User: How does a nanobody grip a surface where aromatic rings sit among charged side chains, mostly acidic ones? My target is a DUF3617 domain-containing protein from Paracoccaceae.

Target sequence: MRAALILTLALMASGASAQSLYDGTWTYLDASSCRPGSDAVIRVTGSEIRYYESLCRLSNPVPVRDMGATLYDAECAGEGDTWQHRLMLMRTEEGQLLQLTPGRAQLLNACPADSPAEAPGK

Starting nanobody: QVQLQESGGGLVQAGGSLRLSCTASGRTFSVLSVGWFRQAPGKEREFVATVSLLFRRTDYADSVKGRFTISRDNAKNTVYLQMNSLKPEDTAVYYCAASYGIGSRREERYRYWGQGTQVTVSS

Predicted complex (target, then binder):
Amino acid sequence: MRAALILTLALMASGASAQSLYDGTWTYLDASSCRPGSDAVIRVTGSEIRYYESLCRLSNPVPVRDMGATLYDAECAGEGDTWQHRLMLMRTEEGQLLQLTPGRAQLLNACPADSPAEAPGK
Amino acid sequence: QVQLQESGGGLVQAGGSLRLSCTASGRTFSVLSVGWFRQAPGKEREFVATVSLLFRRTDYADSVKGRFTISRDNAKNTVYLQMNSLKPEDTAVYYCAASYGIGSRREERYRYWGQGTQVTVSS
Repeated sequence: MRAALILTLALMASGASAQSLYDGTWTYLDASSCRPGSDAVIRVTGSEIRYYESLCRLSNPVPVRDMGATLYDAECAGEGDTWQHRLMLMRTEEGQLLQLTPGRAQLLNACPADSPAEAPGK
Repeated sequence: QVQLQESGGGLVQAGGSLRLSCTASGRTFSVLSVGWFRQAPGKEREFVATVSLLFRRTDYADSVKGRFTISRDNAKNTVYLQMNSLKPEDTAVYYCAASYGIGSRREERYRYWGQGTQVTVSS
């Protein structure tokens, strides 16, 4: 029973986990920058962040107790290079994404509701 | 929305050193990549060096590796290019450029550009 419910509930519970909380299209600038090809726009989908020139895969999620934040290992690639760093994400009550990297923090604004997360289903 | 200003160019003898500065306006300095490009008279603009401030990674053109070093001062919103062991072939107008990314050797990836600073290396 728990194993079969874990498969069904794990899909639903995993879909509602910390990864789904950060999903969206986000910008370092104002919402007017939310255009195709903008260098200021990033996209979070599940365990993946697409930056302008790179892709990071997030692993080893550590929920930060009572903070609504998750700490990750990030493994990244772009422009023929690879690198790794730590990354923390948090949704603010104002609907922004807080991105923490060692010694630095960035608040990103949500892009409009017609972001890729609303792509038509078929 | 990002404005860049280069400084520190000038005339120097071969074997000498210069430090160029690129100061960025705006509140997003820590997530920029900043590249240095140069253009000698009659030549195409070419890549020199880049740094991603977000990811703390650097890249250099082969012709400058070991001689040029890119660094930053976050309090001053400034990226530096330290140029040592300068050669006459380093003579060019040096431009800084920026975008929100990991930094690229390709100039078309940069959205914001400074006006350039002249570096002249005499033999």

Expert: It has to cover nonpolar surface while leaving nearby charges with a partner or access to water. Every structure and outcome here is computed, with an interface score standing in for experiment. Residues are numbered sequentially along each chain, not by an antibody scheme.

User: In the binder's CDR3, Tyr100 rests on target Tyr28, Leu29, Asp39 and Ala40, with a backbone hydrogen bond to Asp39, while Gly101 grazes Tyr52 and Glu53. What about Tyr100 to Phe with Gly101 to Ala?

Expert: That mutant outperforms the start in silico and becomes the current lead. Phe100 covers the same patch without the hydrogen bond, and Ala101 only brushes target Tyr52. CDR1 contacts rearrange, with binder Phe29 gaining backbone hydrogen bonds to target Arg104 and Gln106. Alanine may stiffen the loop, but neither substitution can take the credit alone.

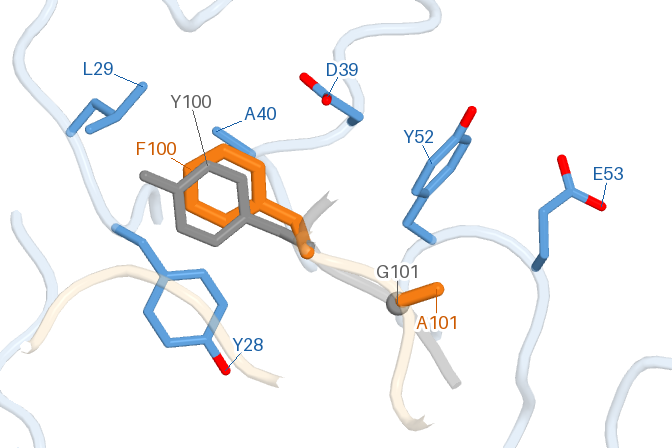
Tyr100 to Phe and Gly101 to Ala, with old side chains gray, new ones orange, and target residues including Tyr28, Asp39 and Tyr52 blue. Each close-up shows one of several predicted models, with close polar atoms joined by dashes; some don't hold up in repeat predictions, and the text doesn't count them.

User: Arg57 in CDR2 forms a salt bridge with target Asp81 and leans on Trp83. How does Arg57 to Ile fare?

Expert: Predicted affinity is essentially unchanged, so the lead keeps arginine. Isoleucine still touches Trp83, which suggests the salt bridge adds little net benefit.

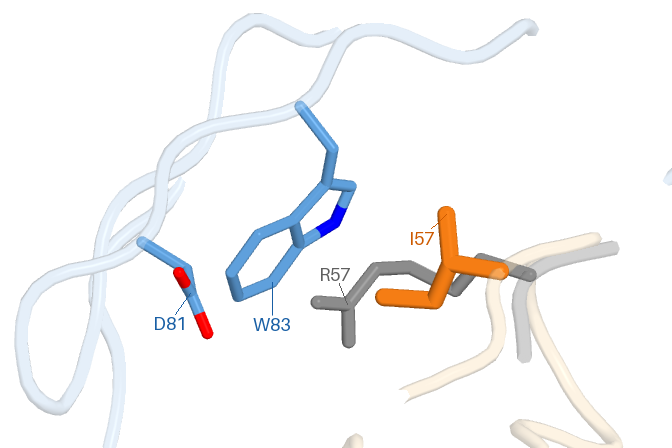
Arg57 to Ile beside target Asp81 and Trp83.

User: And Ser104 to Thr in CDR3? The serine hydrogen-bonds to target Glu79.

Expert: The two are level by the score, and serine stays. Threonine makes the same bond, and its methyl group apparently adds nothing.

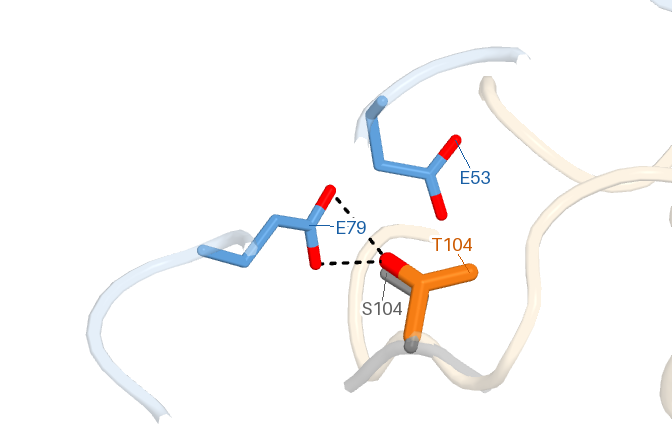
Ser104 to Thr near target Glu53 and Glu79.

User: What does Phe100 to Lys do, given the ring's contacts with target Tyr28, Leu29, Asp39 and Ala40?

Expert: The mutant is far less likely to bind, by the model. The nanobody adopts a different pose, with lysine forming a salt bridge to Asp39 and touching Glu53. A charge pair probably cannot replace the broad surface the ring buries.

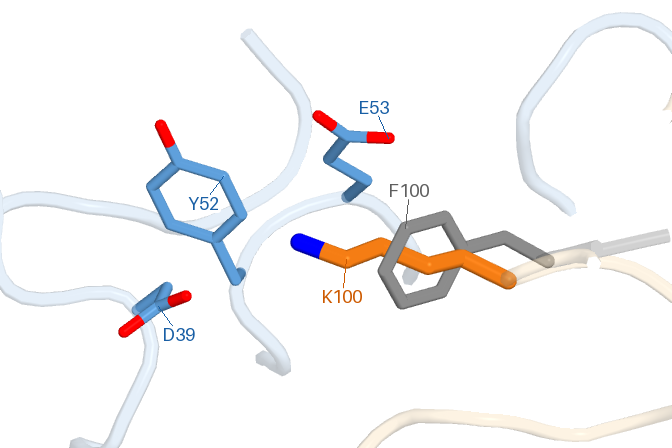
Phe100 to Lys near target Asp39, Tyr52 and Glu53, with the old binder laid onto the new pose.

User: Leu53 in CDR2 lies against target Arg104. Suppose Leu53 to Trp accompanies Phe100 to Asn, at the Tyr28 and Leu29 patch.

Expert: This underperforms the lead badly in silico. Trp53 makes a backbone hydrogen bond to Arg104, Asn100 hydrogen-bonds to Asp39 but leaves the rest of the patch, and CDR1 loses backbone bonds to target Arg104 and Gln106. Losing the ring is a plausible cause, though the bulky tryptophan may contribute.

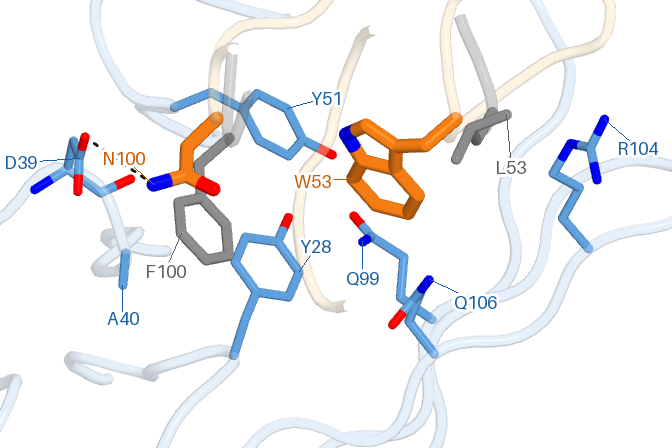
Leu53 to Trp and Phe100 to Asn among target residues including Tyr28, Asp39 and Arg104.

User: What about Leu53 to Ile, by target Arg104, with Phe55 to Arg? That CDR2 phenylalanine sits against target Trp83, His85 and Thr101.

Expert: Predicted affinity is much lower. Ile53 keeps its contact, while Arg55 pairs with Asp81 and touches Trp83 but gives up His85 and Thr101. Binder Leu54 also loses its backbone bond to Thr101. I suspect the charge suits this largely nonpolar spot poorly, but the substitutions are not separated.

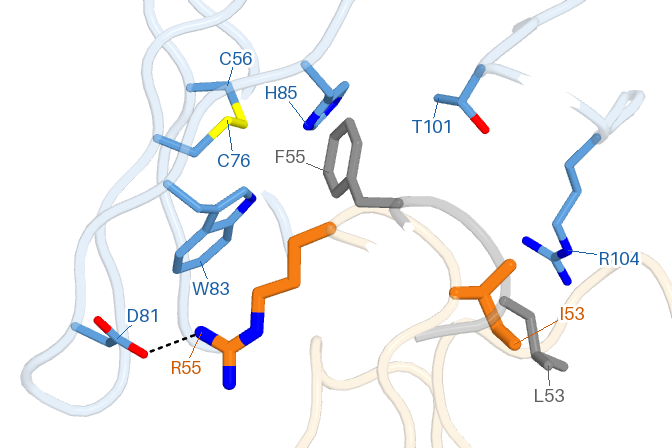
Leu53 to Ile and Phe55 to Arg with target Asp81, Trp83, His85 and Arg104.

User: Leu32 in CDR1 contacts target Tyr28 and Tyr51. What happens with Leu32 to Lys?

Expert: It is far inferior by the score. Lysine hydrogen-bonds to Tyr28 and still meets Tyr51, but binder Val31, Leu54 and Ile102 each lose a contact. Burying a charge between these rings likely costs hydration and unsettles the neighboring loops.

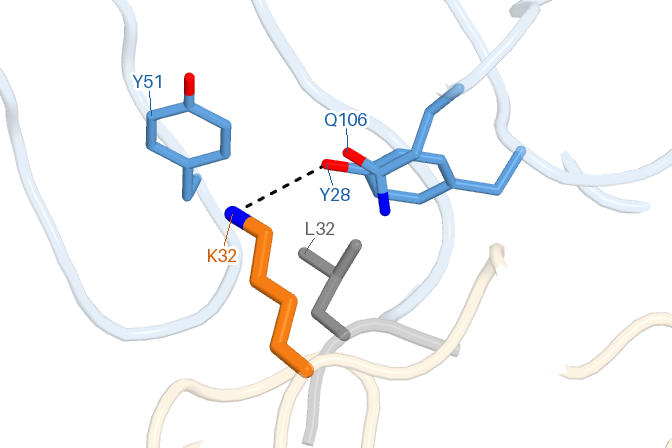
Leu32 to Lys beside target Tyr28, Tyr51 and Gln106.

User: Phe100 covers target Asp39 and its neighbors, and Arg111 in CDR3 forms a salt bridge with that aspartate. How about Phe100 to Gly with Arg111 to Asn?

Expert: Binding becomes much less likely, by the model. No reliable pose emerges, so there are no new contacts to interpret. Removing both ring and charge may leave this patch unanchored.

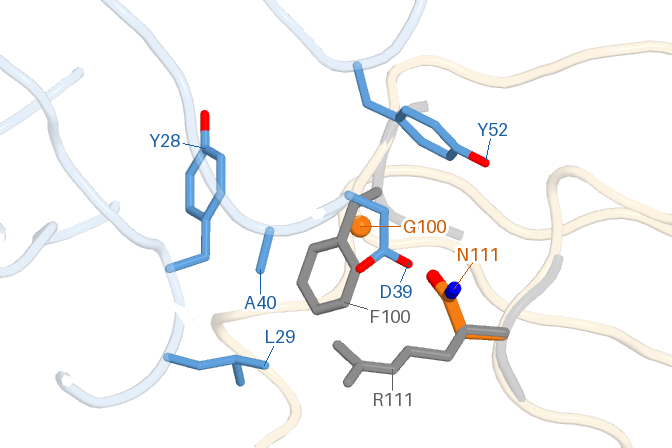
Phe100 to Gly and Arg111 to Asn, laid onto the earlier pose near target Tyr28, Leu29 and Asp39.

User: And Phe55 to Arg with Phe100 to Ser, replacing the rings on target Trp83 and Tyr28, respectively?

Expert: The mutant heavily underperforms in silico and docks differently. Arg55 lies along target Gln84 and His85, bonding to the Gln84 backbone, while Ser100 hydrogen-bonds to Glu53 and Glu79. These polar contacts seem a poor exchange for the lost nonpolar packing.

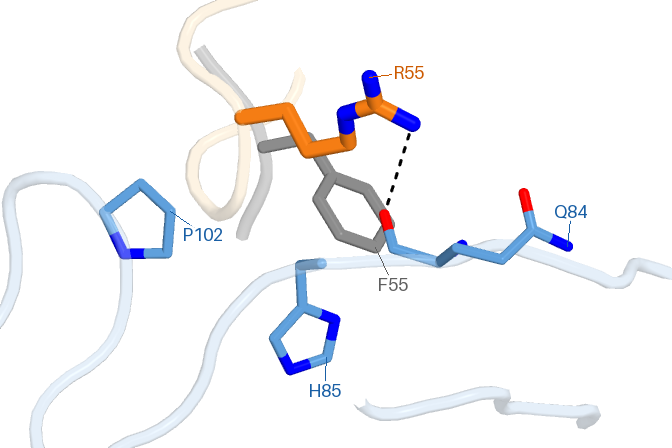
Phe55 to Arg near target Gln84, His85 and Pro102, with the old binder laid onto the new pose.

User: Phe29 in CDR1 makes backbone hydrogen bonds to target Arg104 and Gln106. What does Phe29 to Asn give?

Expert: Predicted affinity is higher, and this mutant becomes the current lead. Asn29 keeps those bonds and adds hydrogen bonds to Arg104 and the backbone of target Ala105, although binder Val31 loses its bond to Gln106. The ring was making no evident packing contact, so an amide that can pair with the target strand probably uses the position better.

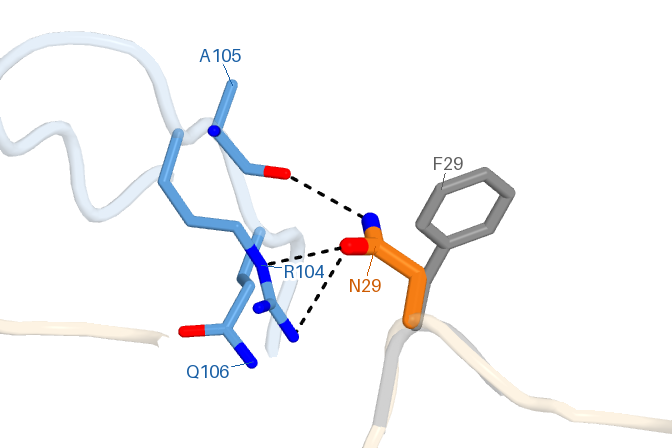
Phe29 to Asn alongside target Arg104, Ala105 and Gln106.

User: From there, what about Leu53 to Asn with Phe100 to Leu? The old residues touch target Arg104 and the Tyr28 patch, respectively.

Expert: By the score, it is far inferior to the current lead. Asn53 still meets Arg104, and Leu100 retains Leu29, Asp39 and Ala40 but misses Tyr28. Binder Asn29 also loses its added hydrogen bonds. Position 100 may need a ring's reach as well as nonpolar character, though Asn53 could share the blame.

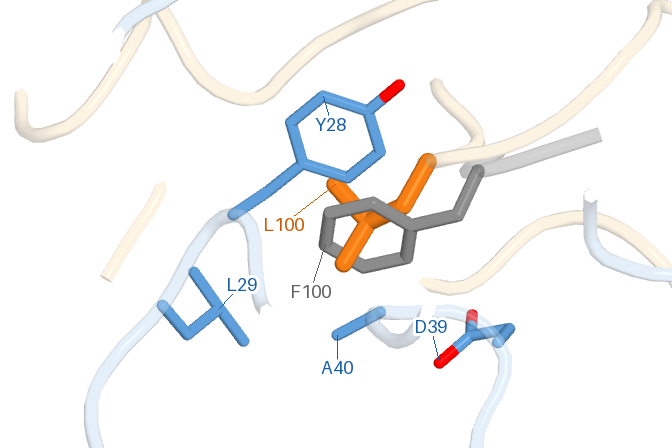
Phe100 to Leu against target Tyr28, Leu29, Asp39 and Ala40.

User: Arg57 contacts target Asp81 and Trp83, while Arg109 in CDR3 lies on Tyr52 and Glu53 and forms a salt bridge with Glu79. What about Arg57 to Asp with Arg109 to Leu?

Expert: Predicted affinity falls sharply. Asp57 has no stable contact, Leu109 keeps its packing but loses Glu79, and Asn29 again loses its added bonds. Since isoleucine is tolerated at 57, losing that salt bridge is an unlikely explanation. Repulsion from Asp81, the missing Glu79 contact, or both fit better.

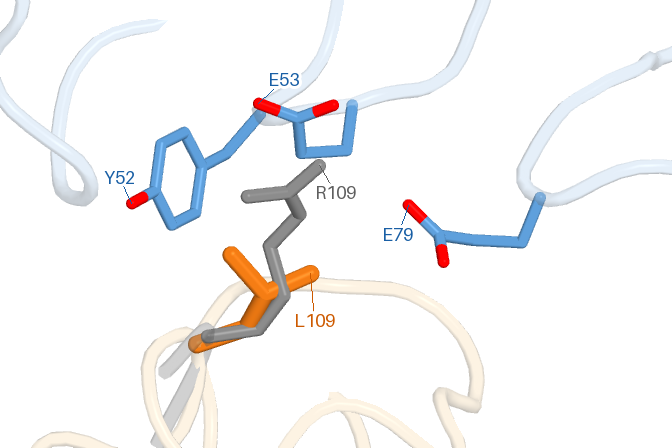
Arg109 to Leu near target Tyr52, Glu53 and Glu79.

User: Leu54 in CDR2 touches target Tyr51, Gln99 and Thr101, with a backbone bond to Thr101. How does Leu54 to Ile compare?

Expert: It performs about equally in silico, so leucine remains. Isoleucine keeps Thr101 and adds a backbone bond to target His85 but loses Tyr51 and Gln99. The gains and losses may cancel.

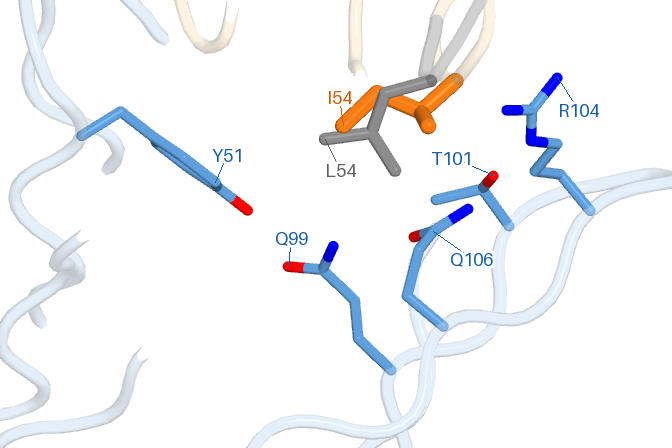
Leu54 to Ile among target Tyr51, Gln99, Thr101 and Arg104.

User: Arg105 in CDR3 only skims target Glu79, while Arg109 pairs with it. What about Arg105 to Thr with Arg109 to His?

Expert: This mutant is less likely to bind, by the model. Thr105 makes no lasting contact. His109 stays on target Tyr52 and Glu53 and hydrogen-bonds to Glu79, but binder Ser104 loses its own bond there. Removing two positive charges near this acidic patch may weaken the attraction.

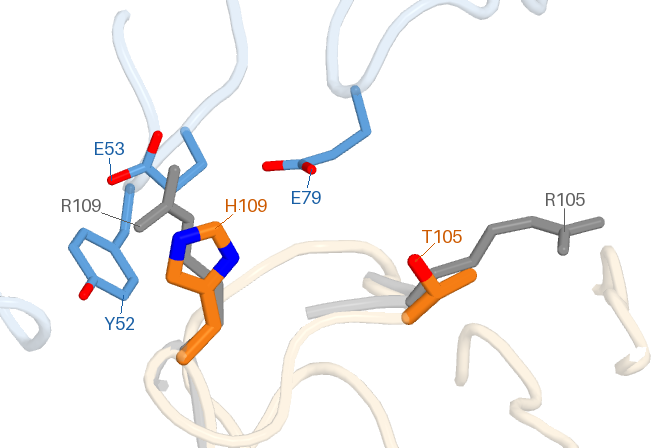
Arg105 to Thr and Arg109 to His by target Tyr52, Glu53 and Glu79.

User: What if Arg109 to His, at Glu79, comes with Phe55 to Ile instead? In the current lead, Phe55 touches target Cys56, Cys76, Trp83, His85 and Thr101.

Expert: Predicted affinity is about the same, and the lead is unchanged. Ile55 keeps only Trp83 and His85, so a smaller nonpolar side chain appears sufficient. His109 again bonds to Glu79, and Ser104 again lets go. This hints that the previous drop involves losing Arg105, alone or together with Arg109.

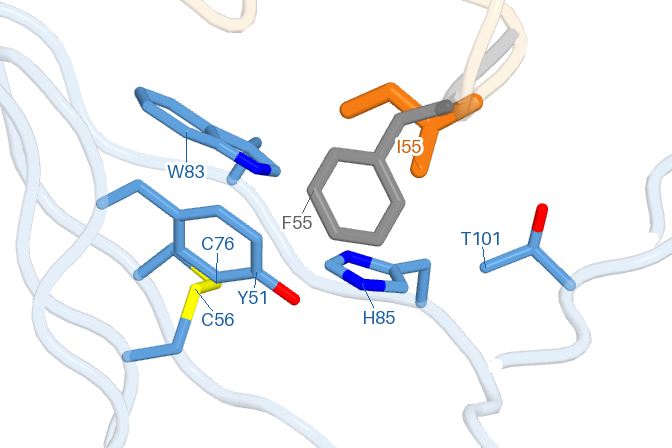
Phe55 to Ile facing target Cys56, Cys76, Trp83 and His85.

User: And Phe100 to Tyr, where the ring meets target Tyr28, Leu29, Asp39 and Ala40?

Expert: The score barely distinguishes them, so phenylalanine stays. Tyrosine covers the same residues, and its hydroxyl seems unimportant. The first mutant's gain may therefore owe something to Ala101, though the background now differs.

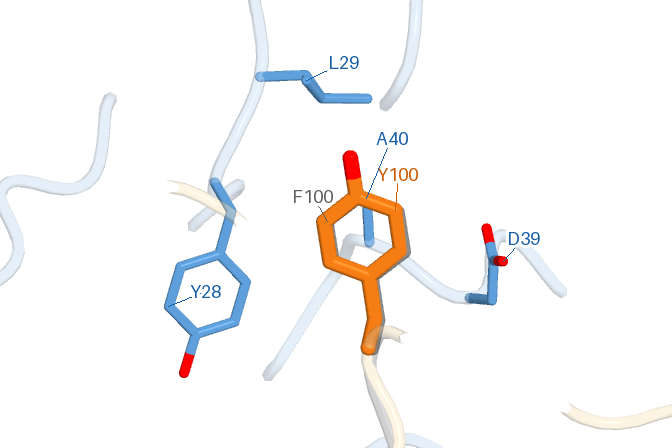
Phe100 to Tyr against target Tyr28, Leu29, Asp39 and Ala40.

User: Which design is best overall?

Expert: The one carrying Phe29 to Asn, Tyr100 to Phe and Gly101 to Ala. It far outperforms the start in silico, with a confidently predicted interface.

Final nanobody: QVQLQESGGGLVQAGGSLRLSCTASGRTNSVLSVGWFRQAPGKEREFVATVSLLFRRTDYADSVKGRFTISRDNAKNTVYLQMNSLKPEDTAVYYCAASFAIGSRREERYRYWGQGTQVTVSS

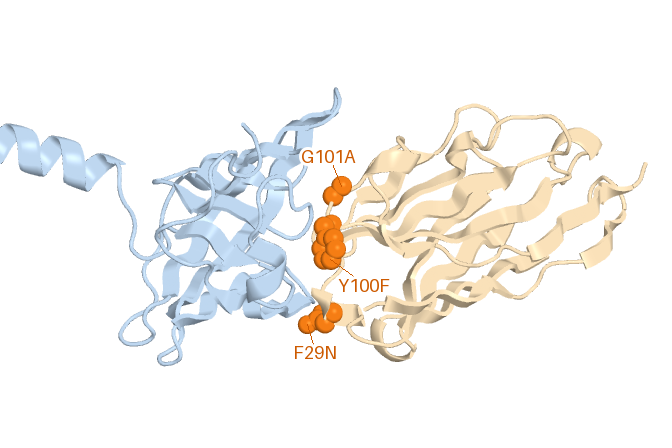
The final complex, with the target pale blue, the binder pale orange, and side chains that differ from the start as orange spheres.

User: So what does this target want from a binder?

Expert: The predictions favor nonpolar anchors with polar partners around them. Binder position 100 suits an aromatic ring, Phe or Tyr, over target Tyr28, Leu29, Asp39 and Ala40. Position 32 favors leucine over lysine against Tyr28 and Tyr51, while 54 accepts Leu or Ile by Thr101, and 55 accepts Phe or apparently Ile against Trp83 and His85. Leu53 is best retained, though its replacements never appear alone. Position 29 favors asparagine, hydrogen-bonding to target Arg104 and Ala105.

Toward the target's Glu79 and Asp39, the predictions favor keeping CDR3 positively charged, with a hydrogen-bond donor at 109. They disfavor charges at the nonpolar anchors, loss of the ring at 100 and, less certainly, an acid facing Asp81. A new salt bridge does not appear to repay lost packing here.